Client: The target is 50S ribosomal protein L35 from Lentisphaerota: MATSTFRNKNMVRPKKSAAAKRQRVKAQKKRLVSLGMTQDSVAKLQSDDLRALLSHPKRLVKALEVQA

The starting antibody Fv is: VH: QVQLVQSGAEVKKPGASVKVSCKASGYTFTLYFMHWVRQAPGQGLEWMGRILPFNPVVKYAPRLQDRVTMTRDTSTSTVYMELSSLRSEDTAVYYCAREGVLSPSVFDVWGQGTTVTVSS VL: DVVMTQSPLSLPVTLGQPASISCKSSQSLLNSNGNNLLNWFQQRPGQSPRRLIYKASNRASGVPDRFSGSGSGTDFTLKISRVEAEDVGVYYCMQDLQLPFTFGQGTRLEIK

Modelled complex:
């Protein structure tokens, strides 16, 4: 085996910094606000909630229109 | 008009599982978290977990995460909480309560409660 | 976990007199928007809990104005200006800043 080569090929990609994660979350919250959510409501969302809502933006917008 | 209606009382033996339902009406089901909170006889309130029905996303209390499962059925606007490997300490009233996703409204509406009794 | 500590745990009150319940958290409940994520619930005998106060000081819809909440950071208070017979029950504070949501032990209010 090329064990060191194998480890390098399967080397974990550099983890994104805490700053990069904070910036991504901030951008996701901004997008949810632009779709019609309030800042107070997005402040309580965790990262997996943000991703879930943004994975179906047409469904989210439709739900926001019904509630309005 | 907003209502959370839970399934009826259950009597279970230790080691069994229980599945409690919470049917929502009068609001947009997928845009509210549904939480479960339990209360042992004569005791306080313990948060068990929540589900966001939109996708879904679940979060469980660490003390219960190995035994609790939350699911939903969007066609019936119903959330389910299943607790496995029941012990006598799980005897409690189990409540569902909602929290708004679009506007802050934590536990503004509660279900009527479901009594679960675990006895040998 | 954020630990919520209520005092007193038992509160006998003369009808028509004020009542005050303290809730302390093991860490600040102030969020990034400047809101204190502290709630008060009332549980009457045999009933589900009912929300009274959210964000430390905002009265929920339908809650009489004799109920008020105050405090910031780690120290919070629920006040009832004039206790009525219907106020009998157990009062809980709860933080919703972070999961798991945690409750105080409860304060049992009784008319003496």
């Amino acid at each position: 085996m090329a064990t060191s080569t194998f480890r390098n090929k399967n080397m974990v990609r550099p983890k994104k910094s805490a700053a990069a994660k904070r910036q991504r979350v901030k951008a996701q919250k901004k997008r949810l606000v632009s779709l019609g959510m309030t800042q107070d409501s997005v402040a309580k969302l965790q990262s997996d909630d943000l991703r879930a809502l943004l994975s179906h933006p047409k469904r989210l917008v439709k739900a926001l229109e019904v509630q309005a | 008009q907003v209502q959370l209606v839970q399934s009826g009382a259950e009597v279970k033996k230790p080691g069994a599982s229980v599945k409690v339902s919470c049917k929502a009406s009068g609001y947009t089901f997928t845009l509210y978290f549904m939480h479960w909170v339990r209360q042992a006889p004569g005791q306080g309130l313990e948060w068990m977990g929540r589900i966001l029905p939109f996708n879904p996303v679940v979060k469980y209390a660490p003390r219960l995460q190995d035994r609790v499962t939350m699911t939903r059925d969007t066609s019936t606007s119903t959330v389910y909480m299943e607790l496995s490997s029941l012990r006598s300490e799980d005897t409690a009233v189990y409540y569902c309560a909602r929290e708004g996703v679009l506007s802050p409204s934590v536990f503004d509406v509660w279900g009527q409660g479901t009594t679960v009794t675990v006895s040998s | 976990d954020v630990v919520m500590t209520q005092s007193p745990l038992s509160l006998p009150v003369t009808l028509g007199q004020p009542a005050s319940i303290s809730c302390k958290s093991s860490q600040s409940l102030l969020n990034s928007n400047g809101n204190n994520l502290l709630n008060w619930f009332q549980q009457r005998p045999g009933q589900s809990p009912r929300r009274l106060i959210y964000k430390a000081s905002n009265r929920a819809s339908g809650v009489p104005d004799r109920f008020s909440g105050s405090g910031s950071g780690t120290d919070f208070t629920l006040k009832i200006s004039r206790v009525e017979a219907e106020d009998v029950g157990v009062y809980y504070c709860m933080q919703d800043l972070q999961l798991p949501f945690t409750f105080g032990q409860g304060t049992r209010l009784e008319i003496k």

Consultant: All structures and binding effects here are computed rather than measured.

Client: Numbering each chain sequentially, how does light-chain Asn33→Leu in CDR-L1 alter the interaction? The asparagine only grazes target Gln39, Asp40 and Ala43.

Consultant: The predicted interaction is enhanced, so this candidate becomes the parent sequence. Leucine rests against target Gln39 and Asp40, and the heavy chain gains hydrophobic contacts, so the benefit may be partly indirect.

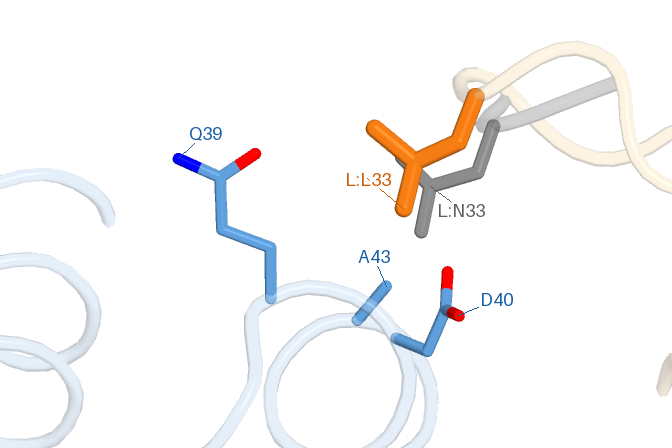
Light-chain Asn33→Leu, old side chain gray and new orange, with target Gln39, Asp40 and Ala43 in blue. Each close-up shows one of several predicted models, with close polar atoms joined by dashes; the text counts only contacts that most of the models share.

Client: What's the verdict on heavy-chain Leu102→Tyr in CDR-H3? The leucine touches target Met37, Leu64 and Gln67, with backbone hydrogen bonds to Thr38 and Ser41.

Consultant: Favourable: predicted binding improves, and the swap is kept. Tyrosine retains target Thr38, Leu64 and Gln67 as partners and adds a hydrogen bond to Gln67. A ring with a polar tip may suit this mixed surface.

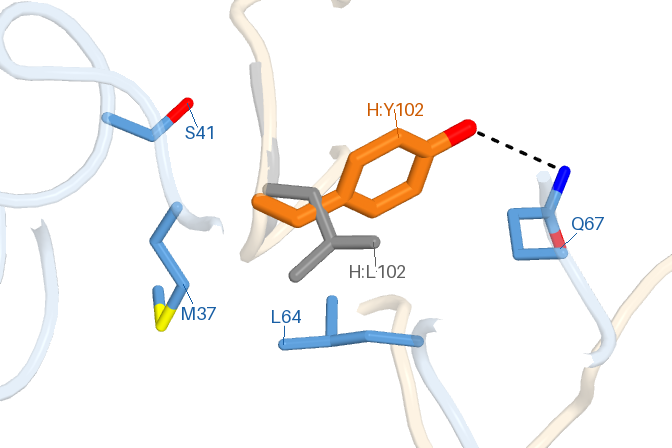
Heavy-chain Leu102→Tyr with target Met37, Ser41, Leu64 and Gln67.

Client: Heavy-chain Thr28 in CDR-H1 touches and hydrogen-bonds to target Gln67. Is the interaction likely to be reinforced by Thr28→Val?

Consultant: Yes, it is predicted to be, and valine joins the parent sequence. The backbone bond to target Gln67 survives and packing extends to Val66, which probably outweighs losing the hydroxyl.

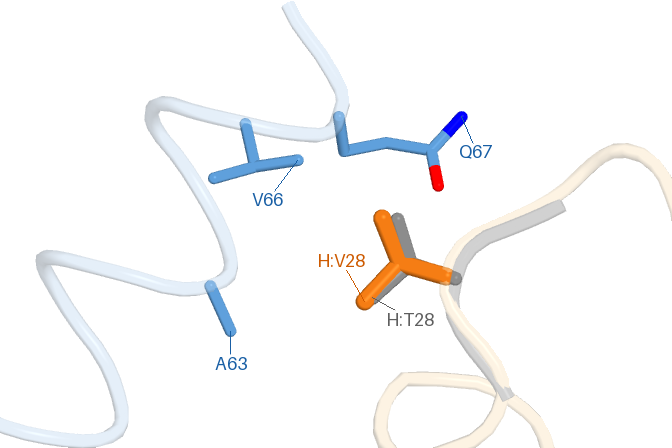
Heavy-chain Thr28→Val with target Ala63, Val66 and Gln67.

Client: Before I order heavy-chain Thr30→Ile, Gly100→Ala and Ser103→Val together, do they hurt binding? The threonine skims target Ala63, the glycine skims Ser41, and the serine has a backbone hydrogen bond to Ser41.

Consultant: No, they are predicted to help, and all carry forward. Isoleucine meets target Arg59 and Ala63, valine trades the Ser41 bond for packing against Thr38, and alanine finds no lasting partner. Added nonpolar contact may explain it, though this candidate isolates no single swap.

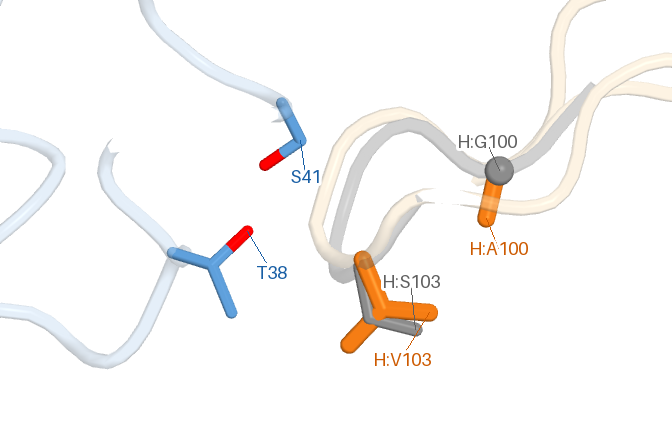
Heavy-chain Ser103→Val and Gly100→Ala with target Thr38 and Ser41.

Client: How do heavy-chain Arg50→Lys and Phe54→Leu, plus light-chain Asp96→Trp, alter the interaction? The arginine and aspartate form salt bridges with target Asp49 and Lys44, respectively. The phenylalanine nestles among target Ala52, Leu53, His56, Arg59 and Leu60.

Consultant: The modelled interaction is greatly diminished, so the parent sequence stays. Lysine keeps its bridge, but tryptophan cannot pair with the charge of target Lys44, and leucine loses Ala52, Leu60 and a backbone bond to Arg59. Either loss could matter.

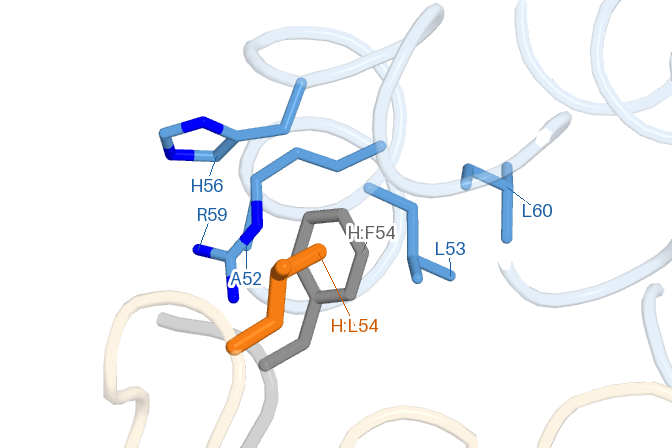
Heavy-chain Phe54→Leu with target Ala52, Leu53, His56, Arg59 and Leu60.

Client: What's the verdict on heavy-chain Arg50→Tyr, at the CDR-H2 salt bridge to target Asp49?

Consultant: Neutral: predicted binding is about unchanged, and arginine stays. Tyrosine touches and hydrogen-bonds to target Asp49, apparently compensating for the lost charge pair.

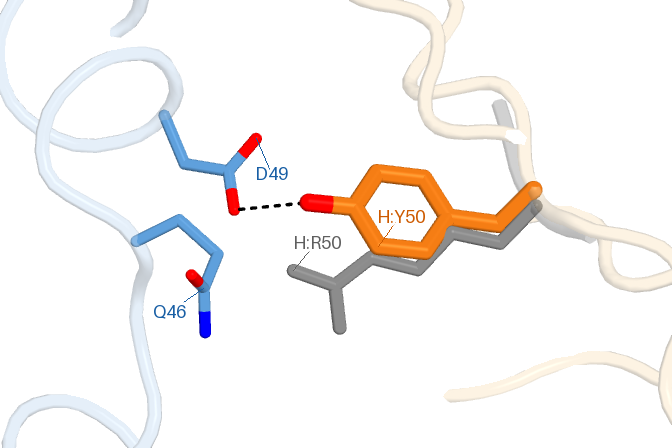
Heavy-chain Arg50→Tyr with target Gln46 and Asp49.

Client: Heavy-chain Leu31 in CDR-H1 lies against target Ala63, Leu64 and Gln67. Is Leu31→Arg likely to reinforce the interaction?

Consultant: No, it is predicted to undermine it severely, and is dropped. Arginine keeps only target Ala63, while heavy-chain Val28 loses its hold on target Ala63 and Gln67. A long, charged side chain probably fits this largely nonpolar helix face poorly.

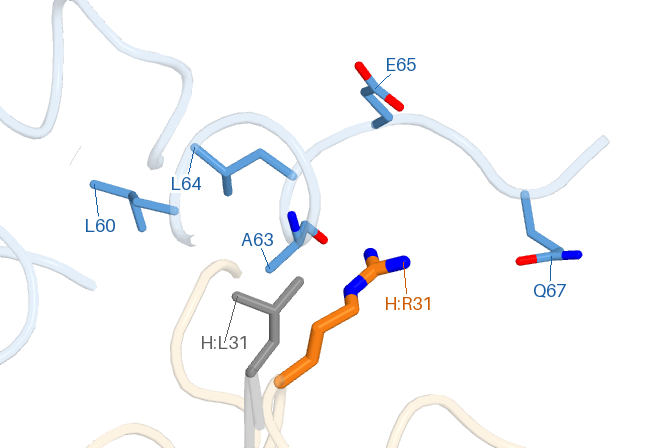
Heavy-chain Leu31→Arg with target Leu60, Ala63, Leu64 and Gln67.

Client: Light-chain Lys55 in CDR-L2 forms a salt bridge with target Asp40. Before I order Lys55→Arg, does it hurt binding?

Consultant: No, the prediction is essentially neutral, and lysine stays. Arginine hardly reaches target Asp40, suggesting this bridge contributes little.

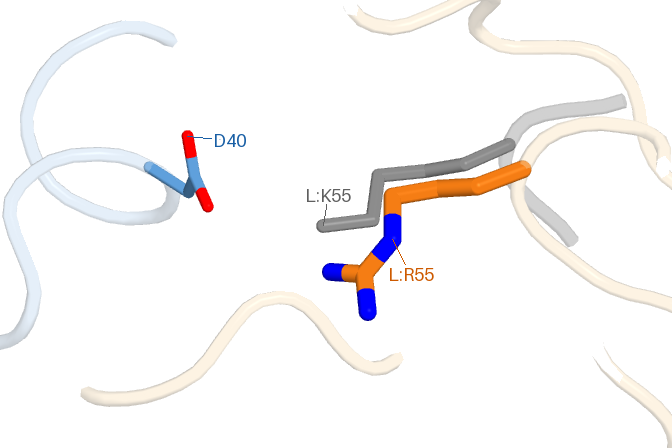
Light-chain Lys55→Arg with target Asp40.

Client: How does heavy-chain Tyr27→Lys in CDR-H1 alter the interaction? The tyrosine just brushes target Gln67.

Consultant: The computed interaction is diminished, so tyrosine stays. Lysine settles against target Gln67, but heavy-chain Leu31 loses that contact. The aromatic ring may help shape the loop.

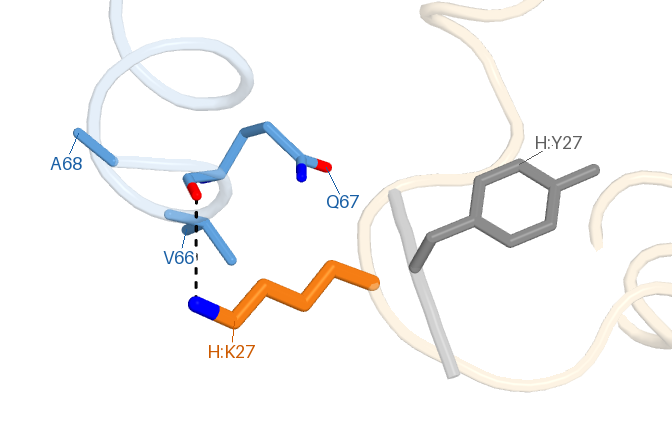
Heavy-chain Tyr27→Lys with target Val66, Gln67 and Ala68.

Client: What's the verdict on the reversal heavy-chain Ile30→Thr? The isoleucine contacts target Arg59 and Ala63.

Consultant: Neutral, with similar predicted binding, and the parent sequence keeps isoleucine. Threonine only grazes target Ala63, so the earlier joint gain may owe more to the CDR-H3 swaps.

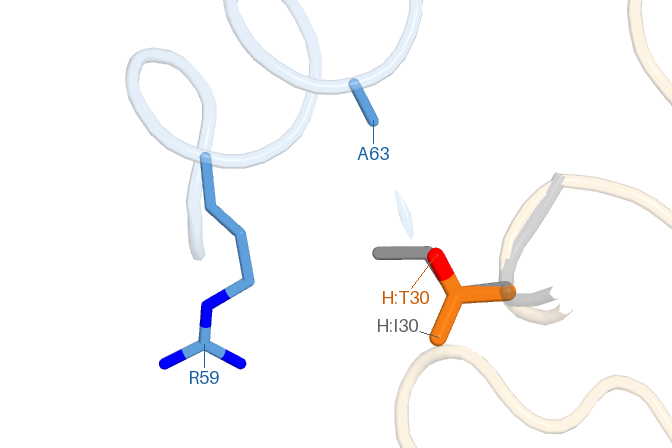
Heavy-chain Ile30→Thr with target Arg59 and Ala63.

Client: Heavy-chain Tyr32 in CDR-H1 scarcely meets target Gln67. Is Tyr32→Phe likely to reinforce the interaction?

Consultant: No, it is expected to leave it as is, and isn't adopted. Phenylalanine leans on target Gln67, and the hydroxyl seems dispensable.

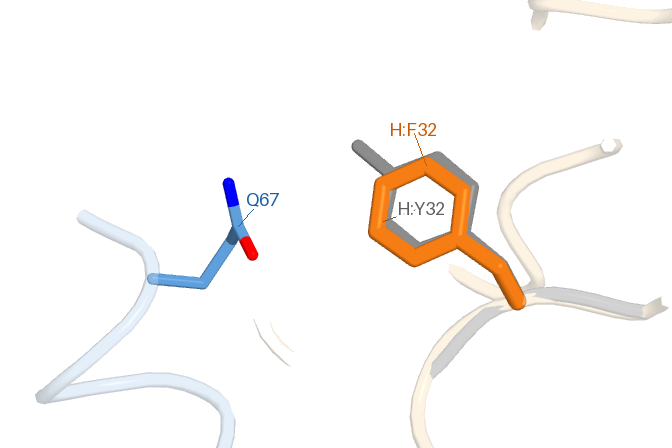
Heavy-chain Tyr32→Phe with target Gln67.

Client: Heavy-chain Asn55 in CDR-H2 touches target Ala52. Before Asn55→Phe goes on the order sheet, does it hurt binding?

Consultant: No, it is modelled as essentially neutral, and asparagine remains. The ring reaches target His56 as well as Ala52, with no evident benefit.

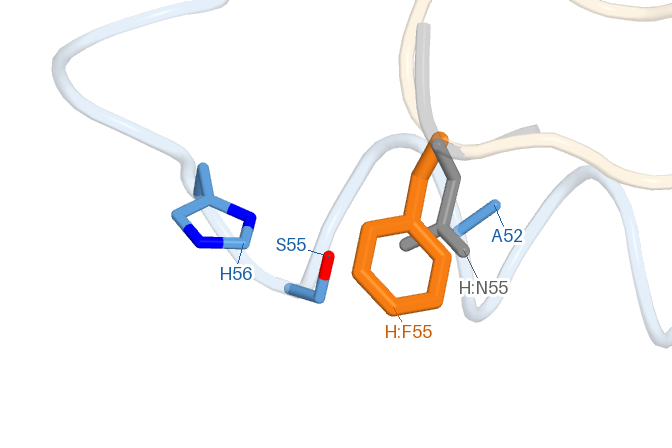
Heavy-chain Asn55→Phe with target Ala52, Ser55 and His56.

Client: How does heavy-chain Val28→Ile alter the interaction? The valine contacts target Ala63, Val66 and Gln67.

Consultant: The predicted interaction is practically unaltered, so valine stays. Isoleucine loses target Ala63 and the backbone bond to Gln67, but still covers Val66 and Gln67, which may suffice.

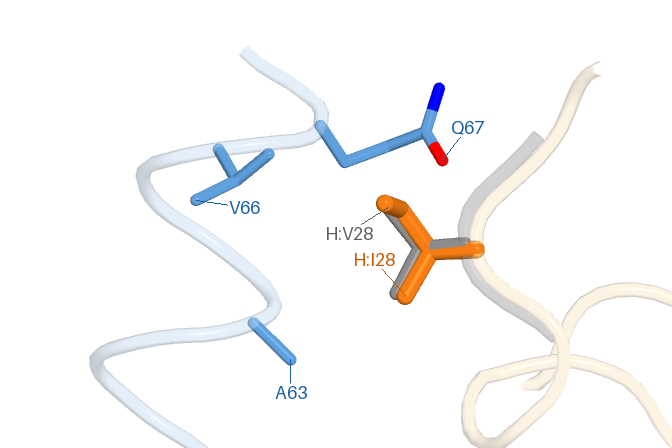
Heavy-chain Val28→Ile with target Ala63, Val66 and Gln67.

Client: What's the verdict on light-chain Lys55→Tyr, at the salt bridge to target Asp40?

Consultant: Neutral: expected binding is much the same, and the swap isn't kept. Tyrosine lies against target Asp40, again suggesting that a positive charge is optional here.

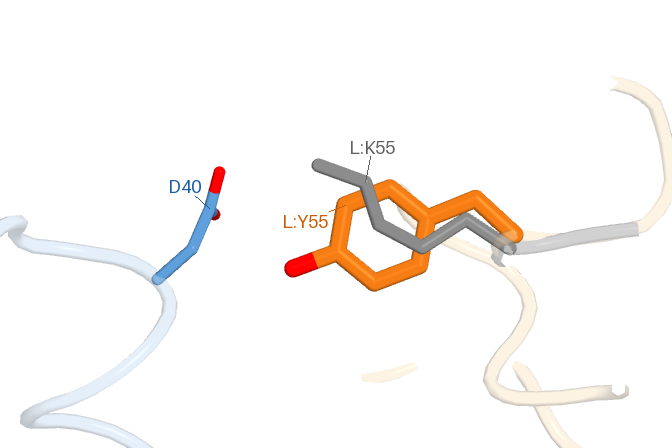
Light-chain Lys55→Tyr with target Asp40.

Client: Is heavy-chain Tyr32→Arg likely to reinforce the interaction, where tyrosine only skims target Gln67?

Consultant: No, it is predicted to undermine it, so tyrosine remains. Arginine also just skims target Gln67, so the contacts don't explain the drop. Since phenylalanine is tolerated, a ring may support the loop.

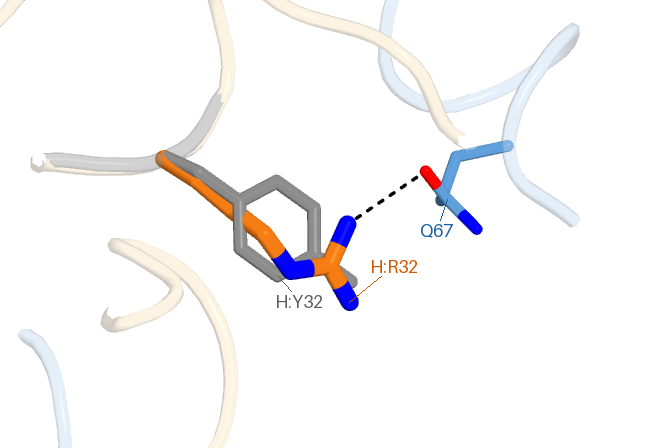
Heavy-chain Tyr32→Arg with target Gln67.

Client: Before I order the reversal light-chain Leu33→Asn, does it hurt binding? The leucine rests on target Gln39 and Asp40.

Consultant: No, it is computed as essentially neutral, and leucine stays. Asparagine now hydrogen-bonds to target Asp40, which may be why leucine's earlier advantage doesn't show in this parent sequence.

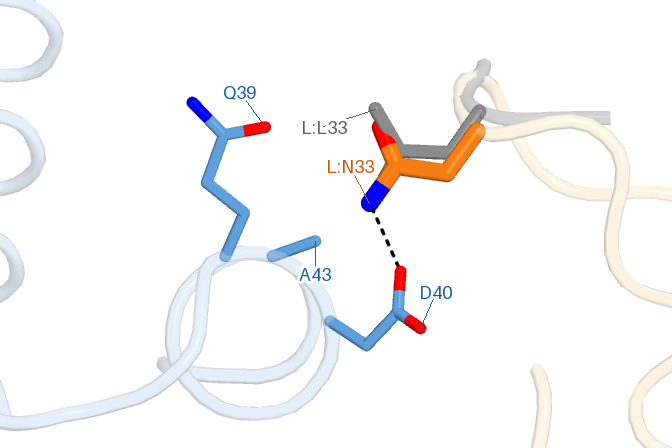
Light-chain Leu33→Asn with target Gln39, Asp40 and Ala43.

Client: How do heavy-chain Phe33→Tyr and Tyr102→Leu, plus light-chain Phe101→Val, alter the interaction? Phe33 touches target Leu45 and Asp49, Tyr102 contacts target Met37, Leu64 and Gln67, and Phe101 brushes target Lys44.

Consultant: The predicted interaction is greatly diminished, and the candidate is set aside. The new tyrosine hydrogen-bonds to target Asp49 but loses Leu45, leucine keeps the packing but loses a backbone-to-backbone bond with Thr38, and valine has no stable contact. Heavy-chain Leu52 also leaves target Leu53. The fit may loosen overall, but no single swap can be blamed.

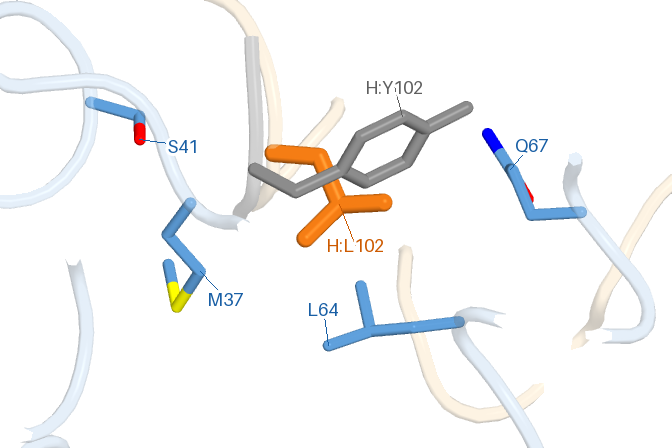
Heavy-chain Tyr102→Leu with target Met37, Ser41, Leu64 and Gln67.

Client: Which candidate is best overall?

Consultant: The one combining light-chain Asn33→Leu with heavy-chain Thr28→Val, Thr30→Ile, Gly100→Ala, Leu102→Tyr and Ser103→Val. It has a confidently modelled interface and far better predicted binding than the start: VH: QVQLVQSGAEVKKPGASVKVSCKASGYVFILYFMHWVRQAPGQGLEWMGRILPFNPVVKYAPRLQDRVTMTRDTSTSTVYMELSSLRSEDTAVYYCAREAVYVPSVFDVWGQGTTVTVSS VL: DVVMTQSPLSLPVTLGQPASISCKSSQSLLNSLGNNLLNWFQQRPGQSPRRLIYKASNRASGVPDRFSGSGSGTDFTLKISRVEAEDVGVYYCMQDLQLPFTFGQGTRLEIK

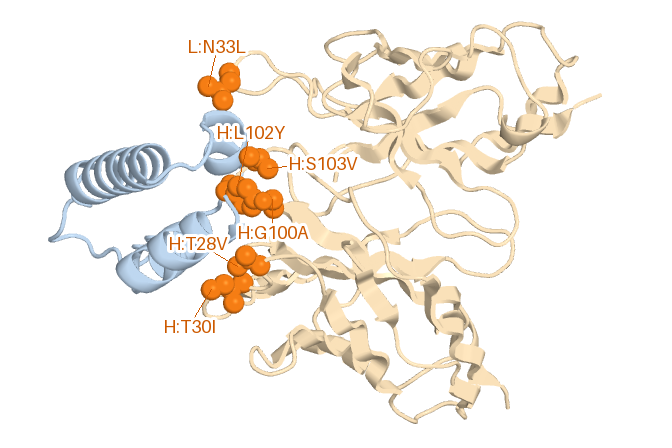
The final complex, target pale blue and binder pale orange, with side chains that differ from the start as orange spheres.

Client: What does this target want from a binder?

Consultant: The predictions favour nonpolar side chains along target Ala63 to Gln67: heavy-chain valine or isoleucine at 28 and leucine at 31. They also favour heavy-chain Tyr102, with Ala100 and Val103 supported only jointly.

The best model places heavy-chain Phe33 on target Leu45 and heavy-chain Phe54 between target Ala52 and Leu60. Heavy-chain Glu99 and light-chain Asp96 pair with target Lys44, and heavy-chain Lys59 with target Asp48, though none of these is tested alone. Charge appears optional at heavy-chain 50 and light-chain 55.

The predictions argue against arginine at heavy-chain 31 or 32, lysine at heavy-chain 27, and the combined swaps that disturb heavy-chain Phe33 or Phe54.